# Reading a nanobody interface on a Fibrobacter flavodoxin domain

The target was a flavodoxin domain-containing protein from Fibrobacter: MNSIIIYGSRYGSTKRYAERLAEITGLKAVFYTDVKNVADYDRVVYLGALCAGGVMGLKKTVCGLSASQELFVATVGLADPTDAENVNHIRGCIKKQVPASHYDESKIFHLRGAIDYTPMANKSTS

The starting binder was a nanobody (VHH): QVQLVESGGGSVQAGGSLRLSCVASGDISTIVIAGWFRQAPGKEREGVAALVRLYGVPYYADSVKGRFTVSLDNAKNTVYLQMNSLKPEDTALYYCAARYLQSGWETSPSAYTYWGQGTQVTVSA

Computed backbone of the complex, before any changes:
């Protein structure tokens, strides 16, 4: 099975999460505008920052997917992902961006990001 | 909060099989990695298998490769451990564990935040 990590923001927590996942899995992590042939992969793991219009870069990335390719989505944002109203809103946005054939809530994850003028400091606690 | 509940442990003769289940509940969309650990009496807890839920590819300790299979049913929020060709040395308390993406080595117990109560597996000669 051939898998790729694609991320939708070069800055902040999204890129850091994508790099961490790449380290753990040994997969290649690529910025979404640099992906050459997304159809070459059986599985795509997309990490995207939340913005007013939904998940950055997600719609462009899913345009290139065939029905046989598997899609996992992880969102990165400041909203508390343990709050059901936040999660429902985020998933509503994803549902609009992703064709029904690839929309699967069991493959959608919600990560909390941080806007910080210093490096992310999550290593010191949990 | 995430709660993990194991089931499926028991006693079996060498060469037998058992299937462990771990059901997750709570804020599970924040948990990316699930793993199985075991602890035999008088020994340290050791990693057995792990699975990255975000892309579904499993990892195994060398001692169980080819005999154990970890799998995921994301729709049921359940991780399974199928244990075949069991040996007396597989006797242990087996734990399901889960962690966030942030830090630590995925096979290290210290990297895991949530733990189940454990389920006993006993393999008789």
């Amino acid at each position: 099975m051939n898998s790729i990590i694609i991320y939708g923001s070069r800055y902040g927590s999204t890129k850091r999460y994508a790099e961490r996942l790449a380290e753990i899995t040994g997969l290649k992590a690529v910025f979404y505008t640099d992906v050459k042939n997304v159809a070459d992969y059986d599985r795509v793991v997309y990490l995207g920052a939340l913005c007013a219009g939904g998940v950055m870069g997600l719609k462009k990335t899913v345009c290139g997917l065939s029905a046989s390719q598997e899609l996992f989505v992880a969102t990165v944002g400041l909203a508390d992902p343990t709050d059901a109203e936040n999660v429902n809103h985020i998933r509503g946005c994803i549902k609009k961006q992703v064709p029904a054939s690839h929309y699967d809530e069991s493959k959608i994850f919600h990560l909390r990001g941080a806007i910080d003028y210093t490096p992310m400091a999550n290593k010191s606690t949990s | 909060q995430v709660q993990l509940v194991e089931s499926g442990g028991g006693s079996v003769q060498a060469g037998g099989s058992l299937r462990l289940s771990c059901v997750a509940s709570g804020d599970i969309s924040t948990i990316v990695i699930a793993g199985w650990f075991r602890q035999a009496p008088g020994k340290e807890r050791e990693g057995v298998a792990a699975l990255v839920r975000l892309y579904g590819v499993p990892y195994y300790a060398d001692s169980v490769k080819g005999r154990f299979t970890v799998s995921l049913d994301n729709a049921k929020n359940t991780v399974y451990l199928q244990m075949n060709s069991l040996k007396p040395e597989d006797t242990a308390l087996y734990y399901c564990a889960a962690r966030y993406l942030q830090s630590g080595w995925e096979t290290s117990p210290s990297a895991y935040t949530y733990w189940g109560q454990g389920t006993q597996v006993t393999v008789s000669a």

The site combined a target helix carrying Y17, R20, L21, I24 and T25, strands carrying R43, V45, F72, A74, F109 and H110, and a loop around P81 and T82. The nanobody's CDR1 met that loop and target H110, CDR2 lay across the helix and strands, and CDR3 ran along the helix. Numbering is sequential along each chain, without an antibody scheme, and residues belong to the binder unless marked as the target's.

All structures and binding effects here were computed, and none was measured. Each variant was built on the current lead, the best design up to that point, and compared with it.

## CDR1 at the target loop

The first swap, D27F, replaced an aspartate that rested against target T82. The variant was predicted to bind better and became the current lead. F27 still touched target T82, while W105 in CDR3 gained a contact with target I24. A nonpolar ring probably suited the threonine's methyl group better than a carboxylate, which is costly to shield from water.

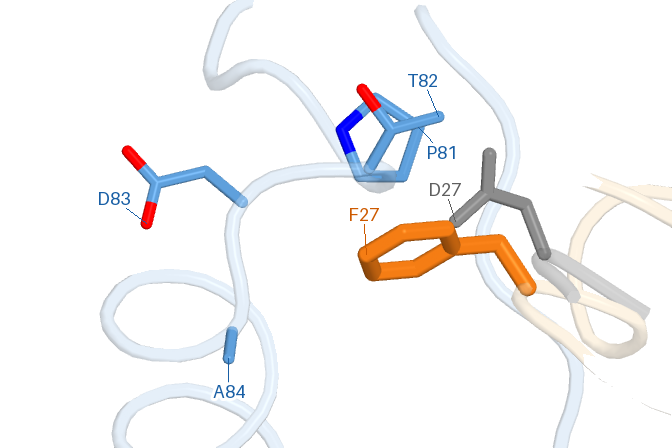
D27F beside target P81, T82, D83 and A84, with the old side chain in gray, the new one in orange and target residues in blue. In every panel, a dashed line is a polar contact in that particular model; the text follows the consensus of the predictions, so the two can differ.

F27P then exchanged the ring lying on target T82 for proline. Predicted binding was essentially unchanged, and the lead kept F27. Proline also reached target T82, and L54 picked up target F72. This suggested that position 27 benefited from nonpolar surface without needing an aromatic ring.

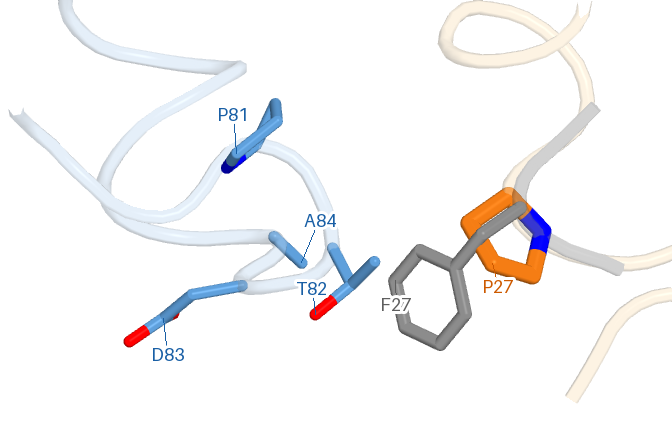
F27P beside the target loop from P81 to A84.

## The helix face and neighboring strands

Y55N+L101T altered two loops. Y55 had touched target S3, T25, L27 and R43, with a backbone hydrogen bond to that arginine, and L101 had lain against target Y17 and R20. The pair was computed to be strongly unfavorable and was dropped. The variant could not be placed reliably on the target, so its contacts were unknown. Smaller, more polar side chains may have given up useful packing, but neither swap could be blamed separately.

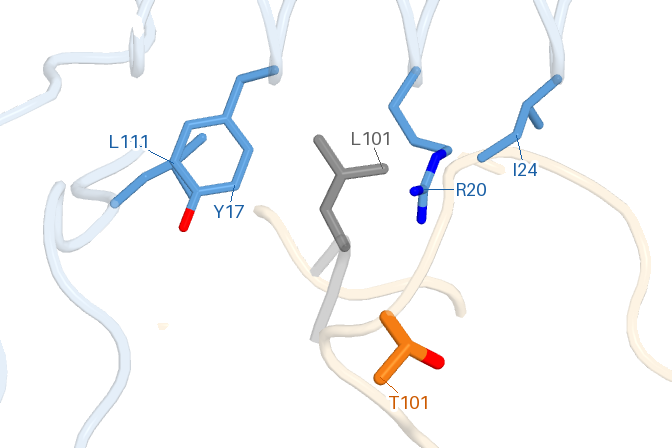
L101T, overlaid on the lead's pose, with target Y17, R20, I24 and L111.

In T30I+L54I, the old threonine had touched target P81, and the old leucine had sat among target L21, V45, A74 and F109. The variant was predicted to bind about as well as the lead and was not kept. I30 stayed on target P81, I54 traded target A74 for F72, and F27 gained target A84. The hydrophobic patch under position 54 apparently accepted either isomer, at least alongside I30.

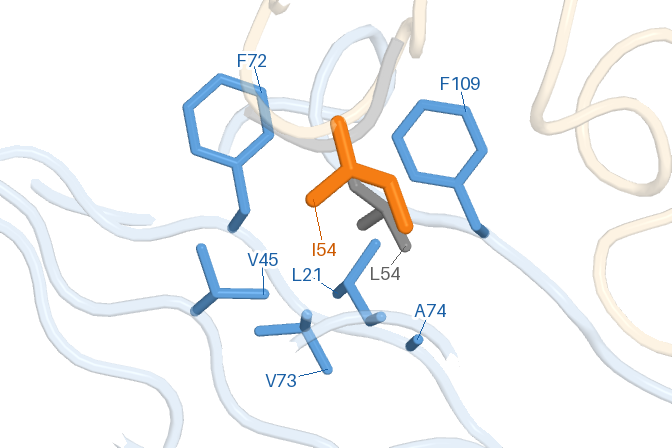
L54I among target L21, V45, F72, A74 and F109.

S29M changed a serine whose backbone formed a hydrogen bond with the backbone of target H110. It was predicted to bind far more weakly, and serine stayed. No dependable binding geometry emerged. Although a main-chain bond does not use the side chain, it holds two chains close together, and methionine may have been too long for the space left.

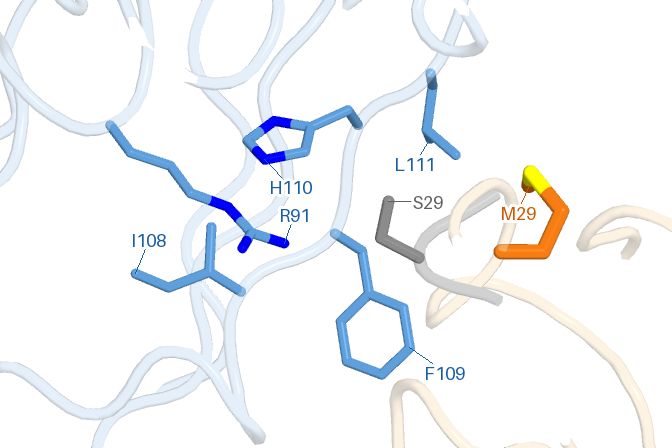
S29M, superposed on the lead's pose, with target R91, F109, H110 and L111.

## CDR3 along the helix

Q102F replaced a glutamine that leaned on target Y17. The swap was computed to be neutral, leaving the lead unchanged. F102 spread across target R16, Y17 and R20, while W105 lost target I24. The gain and loss may have offset each other, a reminder that broader contact at one position need not improve the whole interface.

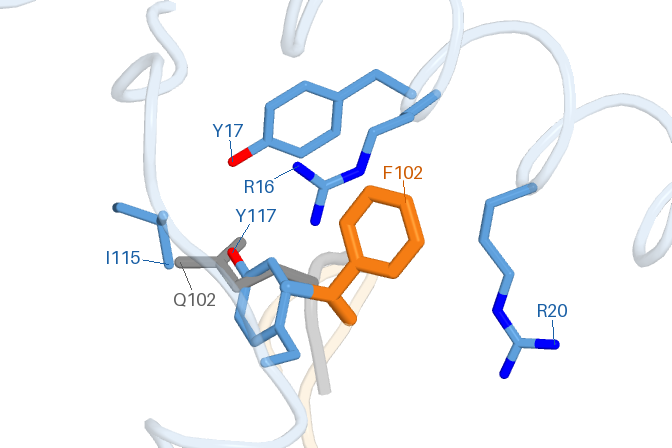
Q102F with target R16, Y17, R20, I115 and Y117.

Q102Y+E106L changed the same glutamine on target Y17, together with a glutamate that had no lasting contact with the target. This variant was predicted to bind more tightly, and both swaps entered the lead. Y102 kept target Y17 and made a backbone hydrogen bond to target R20, while L106 took over from W105 on target I24. Leucine against isoleucine was a plausible hydrophobic gain, though this comparison could not divide the credit.

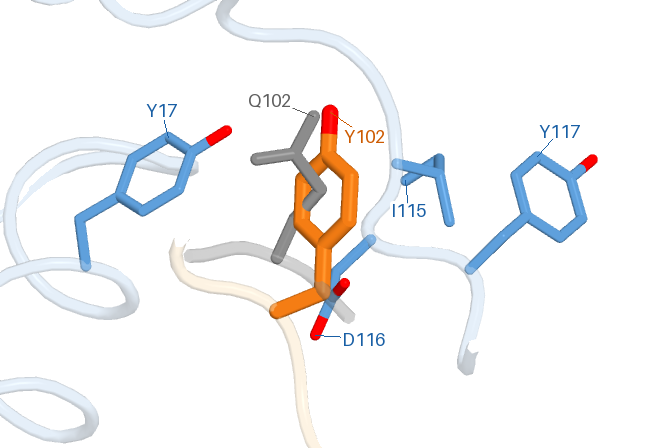
Q102Y with target Y17, I115, D116 and Y117.

L101M replaced a leucine nestled against target Y17, R20 and L21. The variant was predicted to bind worse and was set aside. Methionine reached the same residues, but Y102 lost its backbone bond to target R20. Branched leucine may have fitted the helix more snugly than the more flexible methionine.

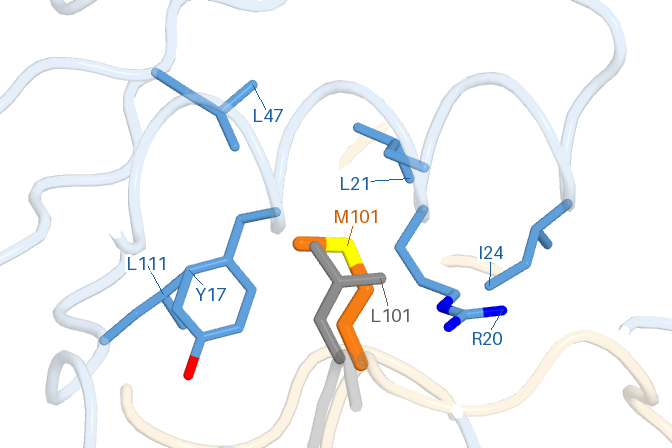
L101M among target Y17, R20, L21, I24, L47 and L111.

## The CDR1 side and the CDR3 flank

S29I+G104E changed two residues that bonded through their backbones, S29 to target H110 and G104 to target R20. The combination was computed to be highly unfavorable and was discarded. I29 kept its bond and pressed against target V87 and H110, but E104 made no stable contact, and Y102 also lost its bond to target R20. Glutamate thus found no salt bridge with the nearby arginine. Glycine may have allowed a backbone shape that CDR3 needed, and bulk at position 29 may also have cost something.

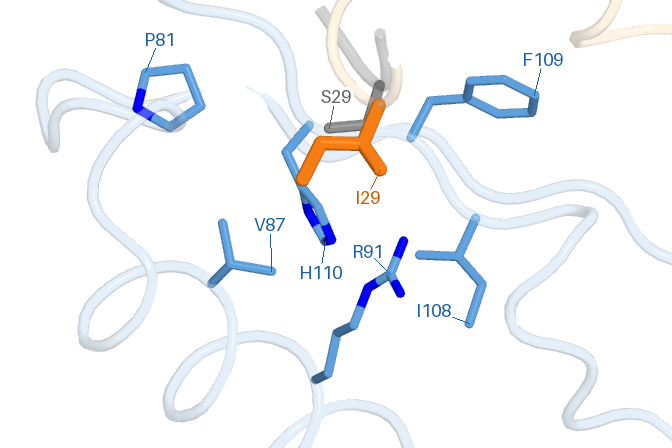
S29I with target P81, V87, R91 and H110.

F27D+R53K replaced the phenylalanine on target T82 and an arginine lying against target F109. The variant was predicted to bind much worse, so the lead stood. Its placement was too uncertain for contacts to be read. Aspartate had already been less favorable at position 27, and lysine lacks the flat guanidinium group that can stack on an aromatic ring, so both could have contributed.

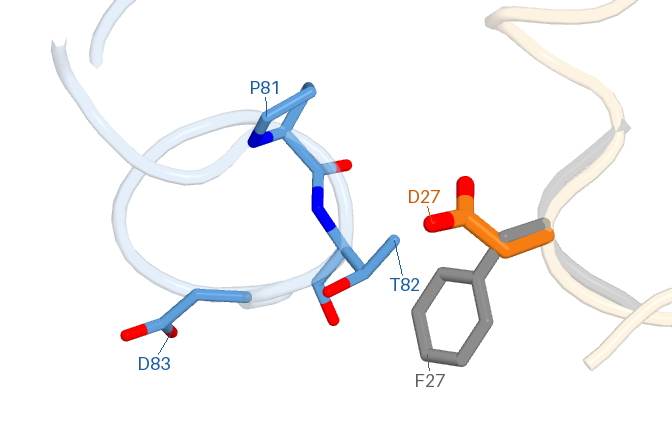
F27D, overlaid on the lead's pose, beside target P81, T82 and D83.

L106N put a small amide in place of the leucine touching target I24. It was predicted to bind more weakly, and leucine was retained. N106 had no persistent partner, and W105 returned to target I24. G104 lost its bond to target R20, although R99 also no longer sat near that like charge. This single swap supported the inference that a hydrophobic residue at 106 helped seat CDR3.

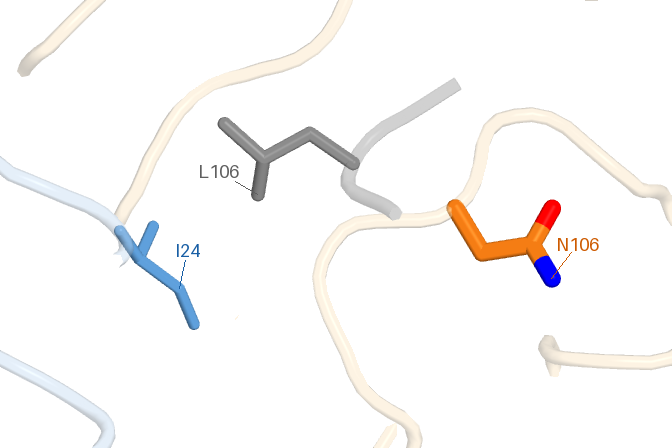
L106N beside target I24.

S110G changed a CDR3 serine that made no regular contact with the target. The computed effect was negligible, and the swap was not carried forward. Glycine made no steady contact either, as might be expected outside the binding surface.

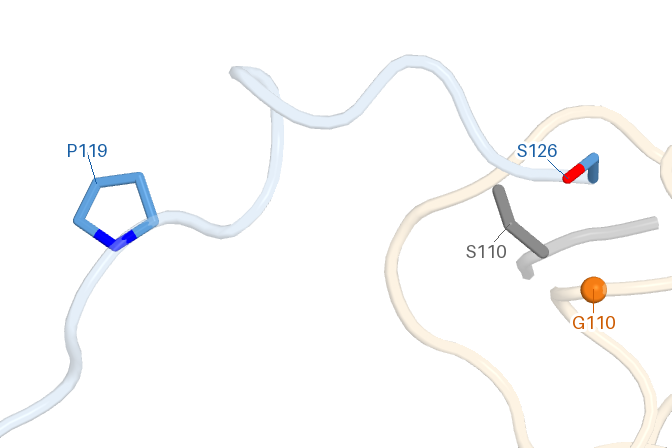
S110G with target P119 and S126.

## Backbone contacts with the strands

S29N+Y55G changed the serine bonded to target H110 and the tyrosine that, in this lead, touched target S3, T25 and L27. The pair was computed to be favorable and became the current lead. N29 preserved the main-chain bond and added packing against target H110. G55 gave up the ring's contacts but made a backbone hydrogen bond to target R43, as Y55 had in earlier leads. On this evidence alone, either swap could have been responsible.

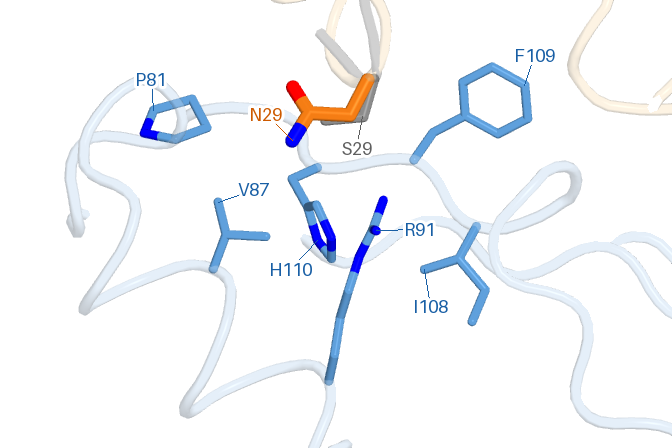
S29N with target P81, V87, R91 and H110.

N29S restored serine in place of the asparagine that bonded to and rested on target H110. The variant was predicted to bind more tightly and took the lead. S29 kept only the backbone bond, and Y102 gained a contact with target Y117. The design now differed from the lead before S29N+Y55G by Y55G alone, which identified glycine as the helpful swap. Glycine perhaps eased the approach of CDR2 to target R43, while position 29 seemed to prefer the smallest side chain tried.

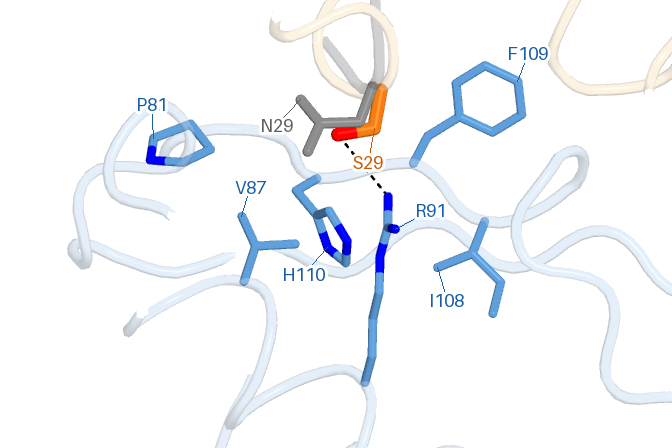
N29S with target V87, R91, F109 and H110.

## Where the helix meets the sheet

L101M was made on this newer lead, where leucine still touched target Y17, R20 and L21. It was again computed to be unfavorable, and L101 stayed. Methionine held target Y17 and L21 but lost target R20. The details differed between the two backgrounds, yet both pointed to a preference for leucine's shape over hydrophobicity alone.

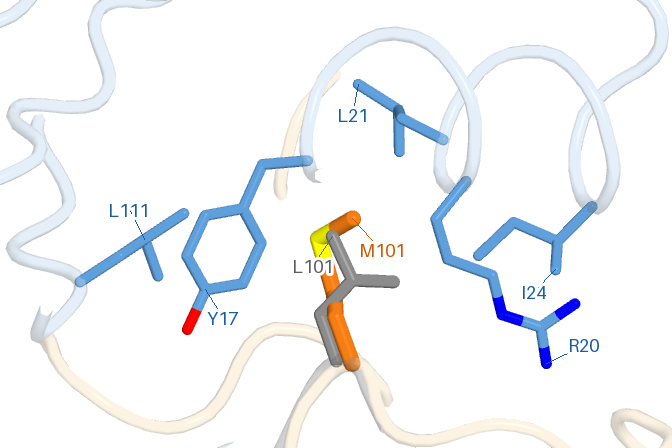
L101M with target Y17, R20, L21, I24 and L111.

G56Y placed a ring where glycine had only grazed target R43 and F72. The variant was predicted to bind better and became the current lead. Y56 settled against target F72, probably covering aromatic surface that glycine had left largely unused.

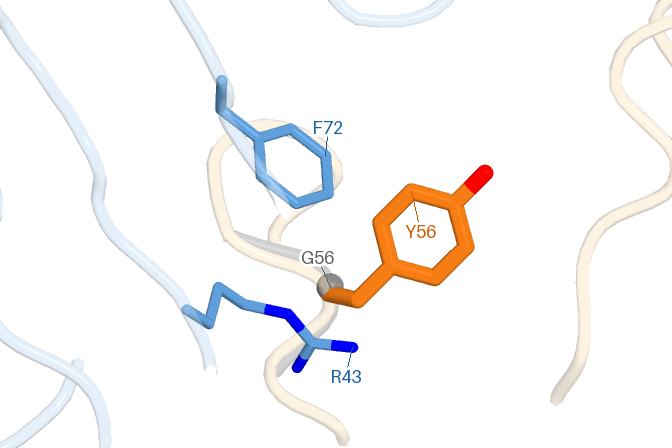
G56Y beside target R43 and F72.

G55F+Y102L replaced residues whose backbones bonded to target R43 and R20, respectively. The variant was predicted to bind far more weakly and was not adopted. Both bonds survived, F55 touched target I5, T25, L27 and V45, and L102 touched target Y17, R20 and L21. However, the nanobody shifted. L106 regained target I24, a contact absent from the lead, but L54 lost target A74, L101 lost target Y17, and framework N74 lost a hydrogen bond to target S106. The new side chains may have made their contacts by displacing established ones, though their separate effects were unresolved.

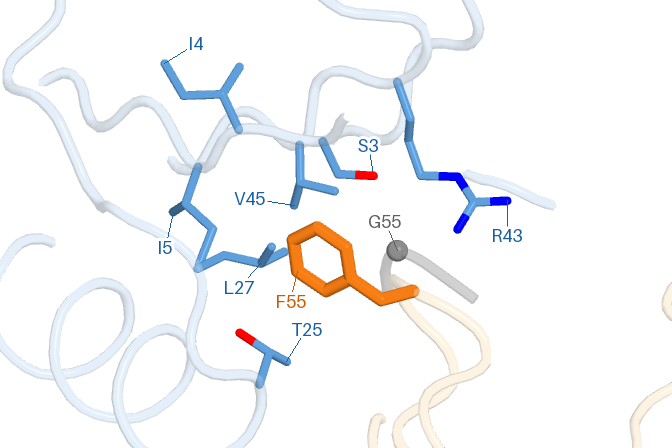
G55F among target I5, T25, L27, R43 and V45.

## The whole interface

The best design overall carried D27F+Y55G+G56Y+Q102Y+E106L and was predicted to bind far better than the start.

Its sequence was: QVQLVESGGGSVQAGGSLRLSCVASGFISTIVIAGWFRQAPGKEREGVAALVRLGYVPYYADSVKGRFTVSLDNAKNTVYLQMNSLKPEDTALYYCAARYLYSGWLTSPSAYTYWGQGTQVTVSA

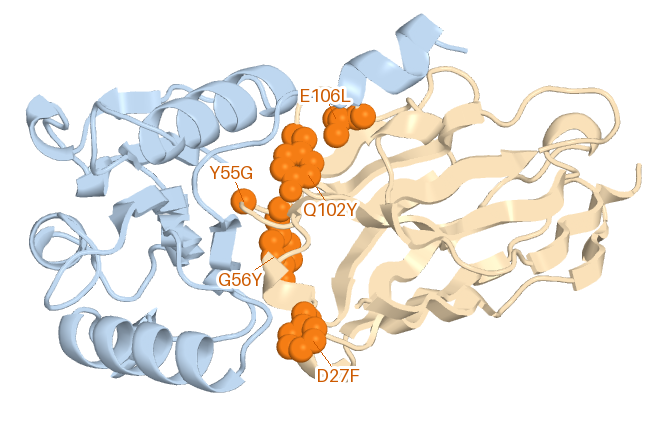
The final complex, with the target in pale blue, the binder in pale orange and side chains that differ from the start as orange spheres.

In CDR1, the predictions favored a nonpolar residue at 27 against target T82 and a small serine at 29, where the backbone paired with target H110. In CDR2, they favored a branched hydrophobic residue at 54 among target L21, V45 and F109, glycine at 55 bonding to target R43, and tyrosine at 56 on target F72. R53 remained on target F109, although it was never varied alone.

Along the helix, the predictions favored leucine at 101 and leucine over asparagine at 106, even though the contact between L106 and target I24 did not persist in the final model. Y102 and G104 held target R20 through their backbones, but neither residue's contribution was isolated.

The predictions argued against larger side chains at 29, aspartate at 27 and methionine at 101. Asparagine or phenylalanine at 55, threonine at 101, leucine at 102, glutamate at 104 and lysine at 53 were suspect only as members of unfavorable pairs. Overall, they favored adding nonpolar contact where it left the backbone hydrogen bonds and the nanobody's position intact.